# Tuning a minibinder against a Fido domain protein

The surface covered by this binder is mostly helical: a broad stretch of aromatic and aliphatic side chains, interspersed with glutamates, arginines and a few loops. It belongs to a Fido domain-containing protein from Marasmiineae, and the binder is a three-helix miniprotein of 63 residues.

Target sequence: METSRFSETYTPPGRTRAWTRKTVIIAGNYKIQCCPFPEVDNELDYICKMAKQYIKNWRNPFATASWIHLLLARCHPFNDGNGRTTRLIASIPLMMHGYPPISIGLTQRSDYYNGINKVYDGDHGPLIQCILRGMEATIASVRSI

Starting binder: MKSRREFHEESKKKIDKIFSTKLFKKALKEFDEAYKKYSGKEYLDKALEVFSDFLKDDFLKDQ

Predicted complex (target, then binder):
Amino acid sequence: METSRFSETYTPPGRTRAWTRKTVIIAGNYKIQCCPFPEVDNELDYICKMAKQYIKNWRNPFATASWIHLLLARCHPFNDGNGRTTRLIASIPLMMHGYPPISIGLTQRSDYYNGINKVYDGDHGPLIQCILRGMEATIASVRSI
Amino acid sequence: MKSRREFHEESKKKIDKIFSTKLFKKALKEFDEAYKKYSGKEYLDKALEVFSDFLKDDFLKDQ
């Protein structure tokens, strides 16, 4: 079930922020700092380890994809390409059930960042809604071919 | 610090709770049954129909 190629599919695309020593802030209603650069490699390793376990054992692909999306967005491990990387990894549990990858369009970007802010207030609902709306749009697009 | 690990675990619990409603559990069972029985466009048609109805109807009623 697990894609045994998770780490092998990604020849390291470049260095993480641990190497470049850059800080990233998510802006919504208030600013939230992403994972500090000295900790980013350890956090990324943990997220990948847990993602592999949840893909296998957490028998809800929507929940697993949402968790991966949130945690990688908060981790923000690279200087560039985090959006593409997050969507690719979060799509694995969905694709195993025949769903297309999650998509977050530009018209949904403010909702996405506000959703991440709400998670820090303990409310994961808005972010989940944003992710599910993106997936609905992607499925509708694929279906219309 | 352990707040980051706590964040990860709390996020799993809260996400799990959101997807554990009767409506989502029913929808997930319907998706799983359709996946076992159908593939390709037929499965996507069913998945989109169920998913769109859940998102549209529940949000309108809860507002």

All structures and binding outcomes here are computational predictions, and none has been measured. Each variant is built on, and compared with, the current lead, the best design up to that point. Target residues are always labelled as such; all others are the binder's.

## 1. p.Ala47Gln

The predicted verdict on p.Ala47Gln is beneficial. Ala47, in helix 3, has no lasting contact with the target. The longer glutamine hydrogen-bonds to the backbone of target Gly98 and rests against target Ile139, while Tyr43 gains its own bond to the same glycine. Added reach and a polar tip probably explain the gain, and this variant becomes the current lead.

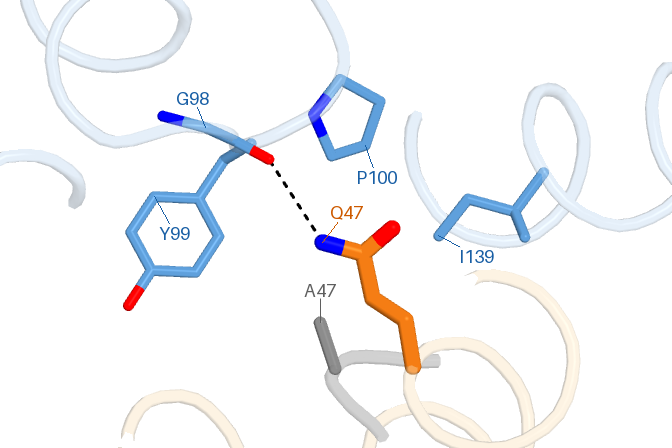
The p.Ala47Gln swap beside target Gly98 and Ile139, with the old side chain gray, the new one orange and target residues blue. Only one of the repeated predictions is pictured each time, with dashes for its possible hydrogen bonds; the text counts only contacts that most of the models share.

## 2. p.Lys12Phe, p.Glu33Asp, p.Leu44Tyr, p.Asp45Ser

With these four swaps, predicted affinity decreases. In helix 1, Phe12 leaves target Trp58 for a patch including target Ala63 and Trp67. In helix 3, Tyr44 trades target Ile139 for target Val142, and Ser45 gives up a salt bridge to target Arg143. Position 33 stays out of the interface. The whole binder also shifts, so no single swap can be blamed.

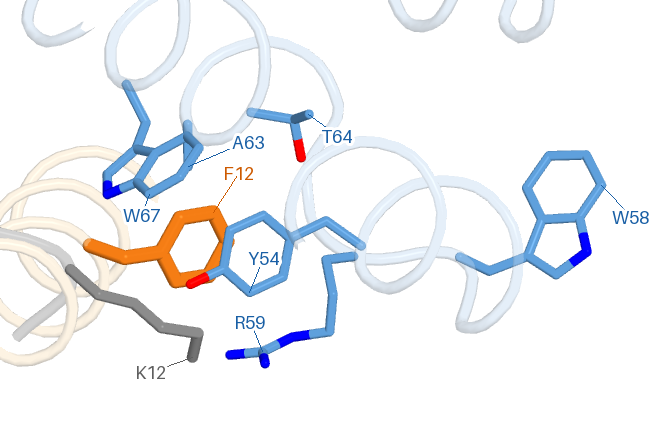
The p.Lys12Phe swap among target Tyr54, Trp58, Ala63 and Trp67.

## 3. p.Val50Ile

Applied to this binder, p.Val50Ile is predicted to be neutral for binding. Neither side chain at this helix 3 position engages the target consistently, so the extra carbon presumably has little to act on. The current lead keeps valine.

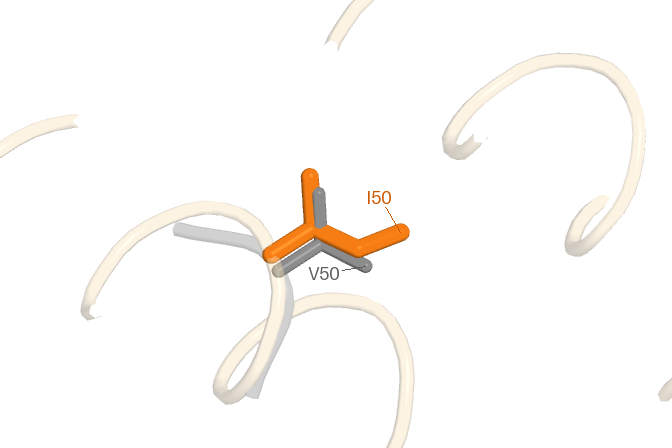
The p.Val50Ile swap, with no target residue near enough to draw.

## 4. p.Tyr43Asn

For p.Tyr43Asn, the computed verdict is strongly detrimental. Tyr43 reaches from helix 3 to the backbone of target Gly98, and with asparagine there the binder cannot be placed reliably. The shorter side chain may fall short of that hydrogen bond. The starting design docks without the bond, however, so the ring may also support the binder's own structure.

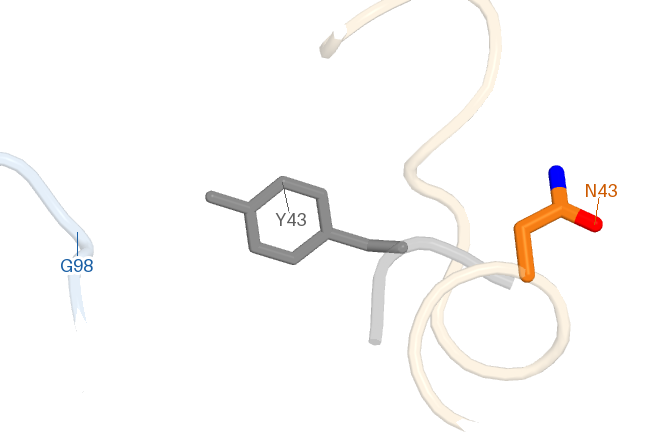
The p.Tyr43Asn swap near target Gly98, overlaid on the current lead's pose.

## 5. p.Leu28Glu, p.Phe31Tyr, p.Leu44Phe, p.Asp45Asn

If these swaps are made together, affinity is expected to fall sharply. In helix 2, positions 28 and 31 both lose contact with target Phe62. Phe44 adds a contact with target Val142, but neutral Asn45 cannot keep the salt bridge to target Arg143. Placing a charged glutamate where leucine met an aromatic ring is one plausible cost among several.

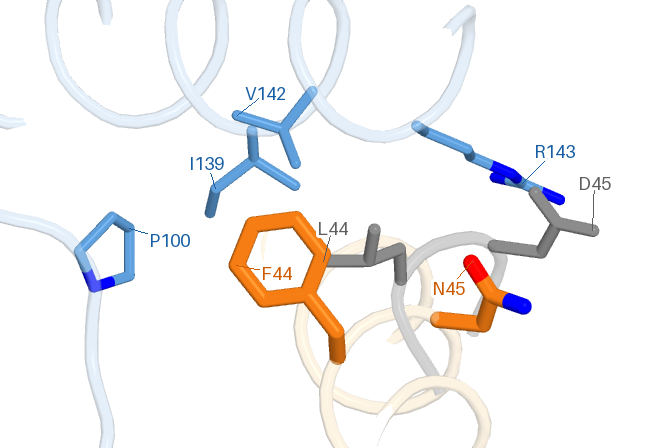
The p.Leu44Phe and p.Asp45Asn swaps beside target Ile139, Val142 and Arg143.

## 6. p.Leu55Tyr

In this binder, p.Leu55Tyr is predicted to be very harmful to binding. Leu55, in helix 3, nestles against target Leu132, Arg133 and Glu136. The variant yields no trustworthy binding arrangement, perhaps because a long, rigid ring does not fit the space that leucine fills.

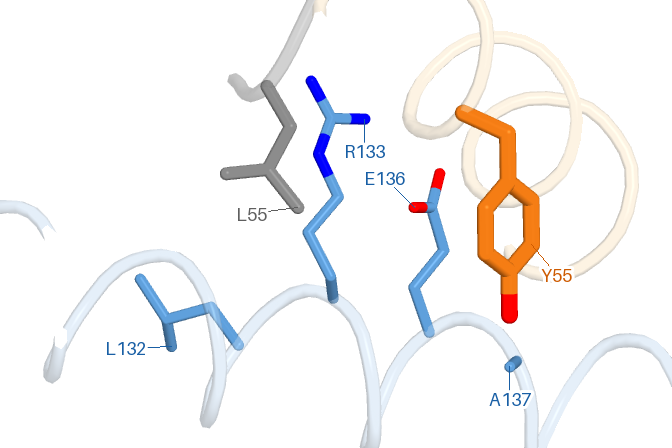
The p.Leu55Tyr swap, overlaid on the current lead's pose by target Leu132, Arg133 and Glu136.

## 7. p.Thr21Ser, p.Lys41Leu, p.Phe54Leu, p.Asp57Thr

The modelled verdict on this combination is beneficial. Loop positions 21 and 57 have no stable target contact before or after. In helix 3, Leu41 only grazes target Arg143, as lysine did, and Leu54 touches target Leu132 less than phenylalanine did.

Elsewhere, Leu44 gains target Val142 and Leu60 gains target Ile128, while other contacts lapse, including the hydrogen bond from Ser52 to target Glu136. Removing a positive charge near target Arg143 may help, but the contacts do not clearly explain the gain. All four swaps pass into the current lead.

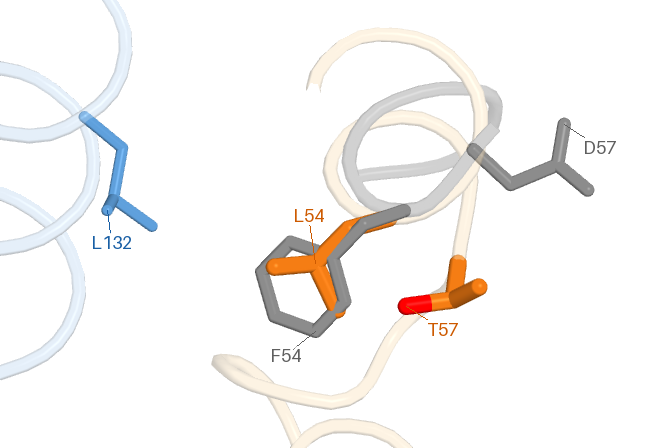
The p.Phe54Leu and p.Asp57Thr swaps, shown with target Leu132.

## 8. p.Phe7Pro, p.Asp45Asn, p.Phe51Trp, p.Leu54Ile

Given these swaps, predicted affinity drops steeply, and no dependable complex emerges. In the current lead, Phe7 lies against target Leu70, Arg74, Val119 and Tyr120. Proline removes that ring and probably distorts helix 1. The other swaps remove the charge at 45, enlarge the well-packed residue at 51 and alter a marginal contact at 54, so the cause remains unresolved.

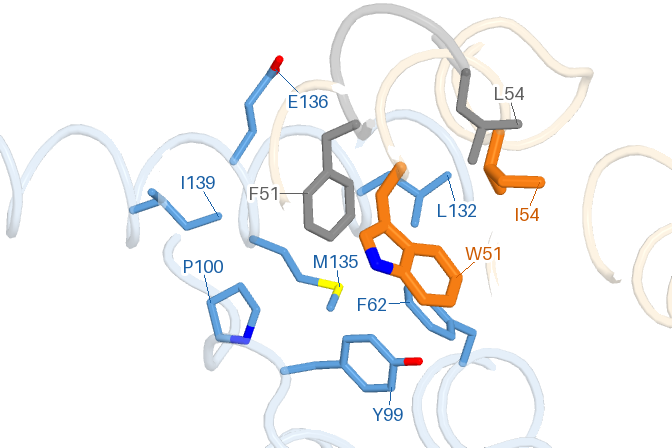
The p.Phe51Trp and p.Leu54Ile swaps, overlaid on the current lead's pose near target Phe62, Leu132 and Met135.

## 9. p.Arg4Tyr

On its own, p.Arg4Tyr is predicted to be highly detrimental to binding. Arg4, in helix 1, forms salt bridges with target Glu39 and Glu43. Tyrosine touches target Glu43 and Arg74 but carries no charge, and His8 also loses its hydrogen bond to target Glu43. Pairing with the two glutamates apparently outweighs any repulsion between Arg4 and the nearby target Arg74.

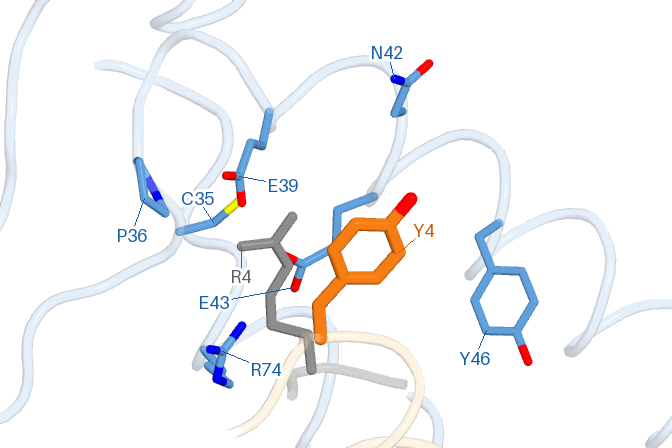
The p.Arg4Tyr swap among target Glu39, Glu43 and Arg74.

## 10. p.His8Phe, p.Leu28Phe, p.Leu41Tyr, p.Leu54Val

The predicted verdict on this set is strongly detrimental. Phe8 keeps histidine's contacts with target Tyr46 and Leu71 but cannot hydrogen-bond to target Glu43, and Arg4 loses its bridge to target Glu39. Phe28 adds target Asn60, Tyr41 settles against target Arg143, and position 54 remains marginal. The added packing seems not to repay the polar interactions lost from helix 1.

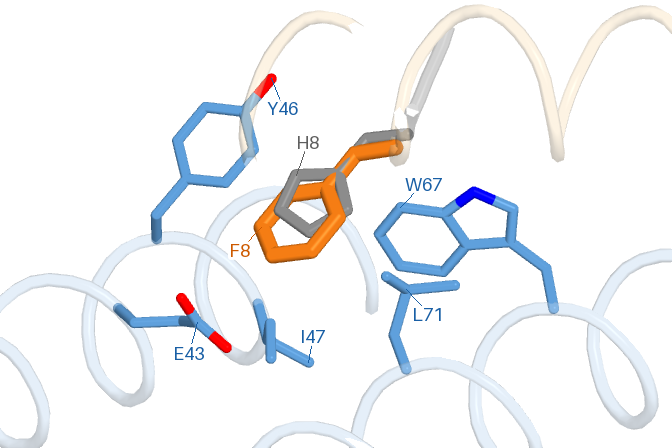
The p.His8Phe swap beside target Glu43, Tyr46, Trp67 and Leu71.

## 11. p.Leu44Met

With p.Leu44Met, affinity is expected to stay about the same. Methionine preserves the helix 3 contacts with target Ile139 and Val142 and also reaches target Arg143. Either hydrophobic side chain appears adequate for this patch, and the current lead retains leucine.

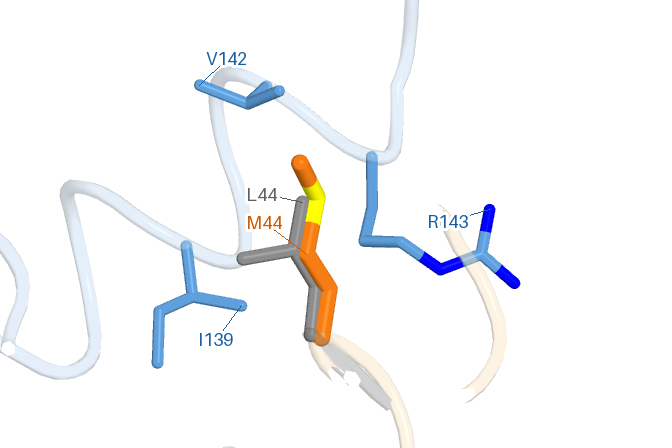
The p.Leu44Met swap against target Ile139, Val142 and Arg143.

## 12. p.Arg4Pro, p.Lys14Arg, p.Asp16Lys, p.Ser52His

Applied together, these swaps are predicted to be detrimental to binding. Pro4 forfeits both salt bridges, and Lys16 stays against target Trp58 without aspartate's hydrogen bond. Arg14 preserves the bond to the backbone of target Gly122, while position 52 still only brushes target Glu136. The losses at 4 and 16 are the likeliest causes.

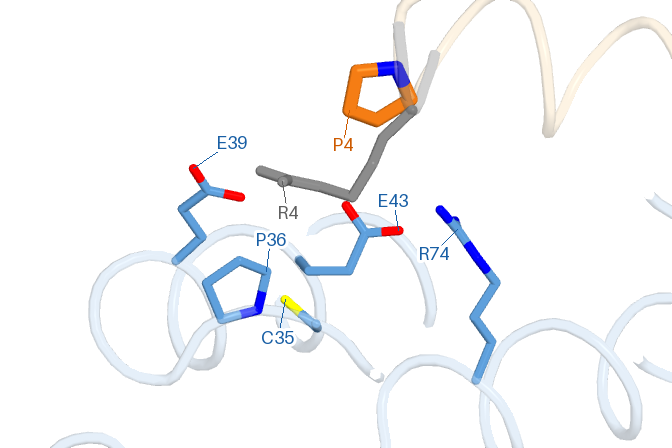
The p.Arg4Pro swap near target Glu39, Glu43 and Arg74.

## 13. p.Leu41Glu

For p.Leu41Glu, the computed verdict is inconsequential. Leu41 only skims target Arg143, and glutamate makes no persistent contact despite its complementary charge. Opposite charges in the same neighbourhood do not guarantee a salt bridge. The swap is not kept.

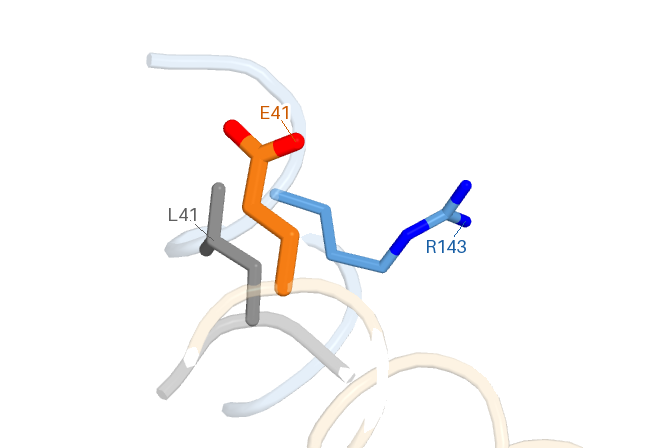
The p.Leu41Glu swap, shown with target Arg143.

## 14. p.Lys12Phe

With p.Lys12Phe alone, predicted affinity decreases. Lys12 lies along target Tyr54, Trp58 and Trp67. As in variant 2, phenylalanine leaves target Trp58 and picks up target Arg59, Ala63 and Thr64. Meanwhile Arg4, Phe7 and Ser11 each lose a packing contact. A flexible, positive side chain may suit this aromatic cluster better than a rigid ring that disturbs the seating of helix 1.

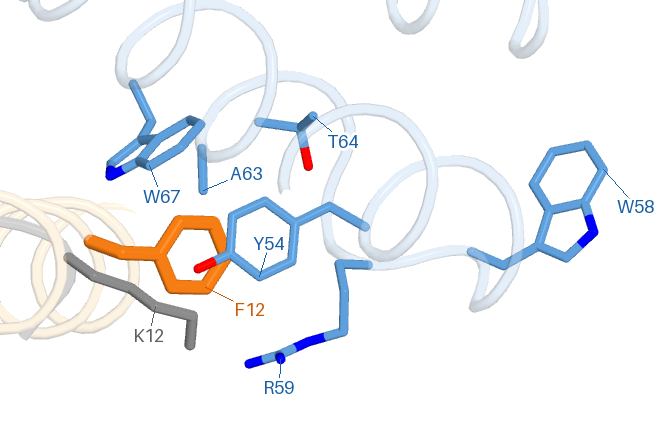
The p.Lys12Phe swap among target Tyr54, Trp58, Arg59 and Trp67.

## 15. p.Ile15Phe, p.Phe19Ser, p.Phe51Met, p.Leu54Glu

This group of swaps is predicted to be severely detrimental to binding, leaving the binder's placement uncertain. In the current lead, Ile15 and Phe19 of helix 1 and Phe51 of helix 3 cover a hydrophobic stretch including target Trp58, Phe62, Ala63 and Met135. Crowding at 15, lost rings at 19 and 51, and a new charge near target Leu132 could all contribute.

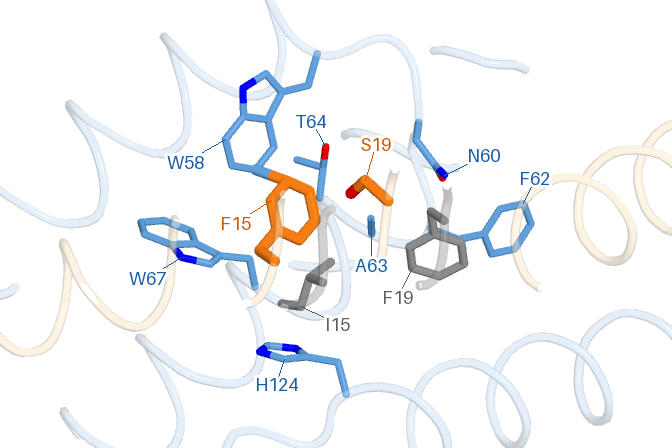
The p.Ile15Phe and p.Phe19Ser swaps, overlaid on the current lead's pose by target Trp58, Phe62 and Trp67.

## 16. p.Arg4Val, p.Lys14Tyr, p.Leu28Phe, p.Phe51Trp

The modelled verdict on these four is strongly detrimental. Val4 cannot form salt bridges, and His8 loses its hydrogen bonds to target Glu43 and Trp67. The new rings all find partners: Tyr14 bonds to the backbone of target Gly125 instead of target Gly122, and Phe28 and Trp51 both meet target Phe62. The damage around position 4 echoes variant 9, although its share cannot be separated here.

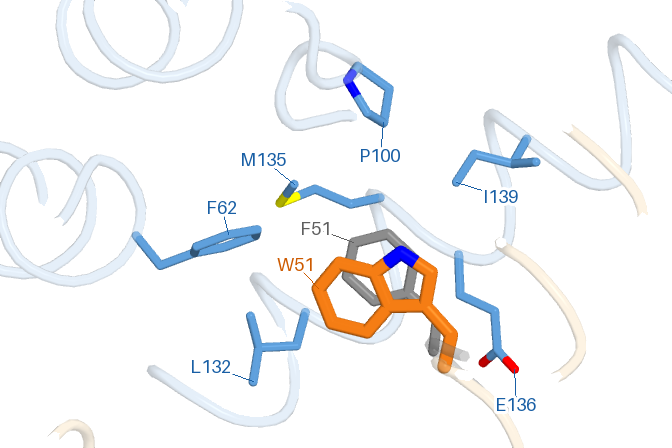
The p.Phe51Trp swap among target Phe62, Leu132, Met135 and Ile139.

## 17. p.Phe51Pro

Applied to the current lead, p.Phe51Pro is predicted to be very damaging to binding. Phe51 sits among target Phe62, Pro100, Met135, Glu136 and Ile139, and the variant has no reliable docked position. Proline probably both vacates this pocket and disrupts helix 3, since it lacks the backbone hydrogen that helical bonding needs.

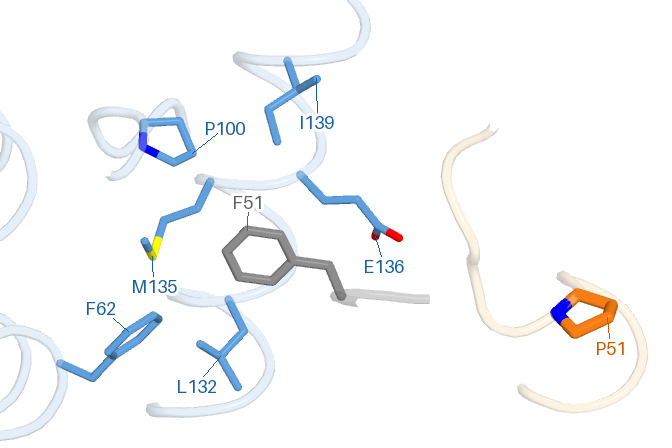
The p.Phe51Pro swap, overlaid on the current lead's pose among target Phe62, Pro100 and Met135.

## The best design

Variant 7 is the best overall, with far better predicted binding than the start. It carries p.Thr21Ser, p.Lys41Leu, p.Ala47Gln, p.Phe54Leu and p.Asp57Thr.

Final binder: MKSRREFHEESKKKIDKIFSSKLFKKALKEFDEAYKKYSGLEYLDKQLEVFSDLLKTDFLKDQ

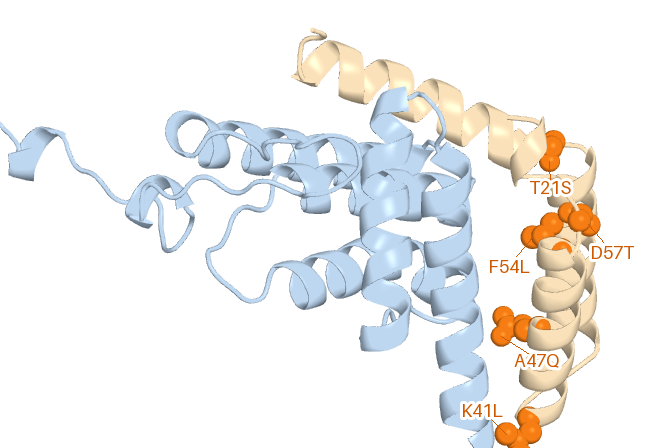
The final complex, with the target pale blue, the binder pale orange and the side chains that differ from the start as orange spheres.

## What this target wants from a binder

On helix 1, the predictions favor arginine at 4, paired with target Glu39 and Glu43, and lysine over phenylalanine at 12. Evidence from combined swaps, which is less direct, supports hydrogen-bonding His8 and Asp16, along with hydrophobic Phe7, Ile15 and Phe19. It likewise supports Leu28 and Phe31 of helix 2 against target Phe62.

On helix 3, they favor Tyr43 and Gln47, both long enough to hydrogen-bond to the backbone of target Gly98, together with phenylalanine at 51 and leucine at 55. Position 44 accepts leucine or methionine. The salt bridge from Asp45 to target Arg143 looks worth keeping, though it is never tested alone. Peripheral positions 41 and 50 tolerate the single swaps tried.

The predictions argue against proline at helical contact sites, aromatic replacements at 4, 12 or 55, and extra packing bought at the cost of the polar network around Arg4 and His8.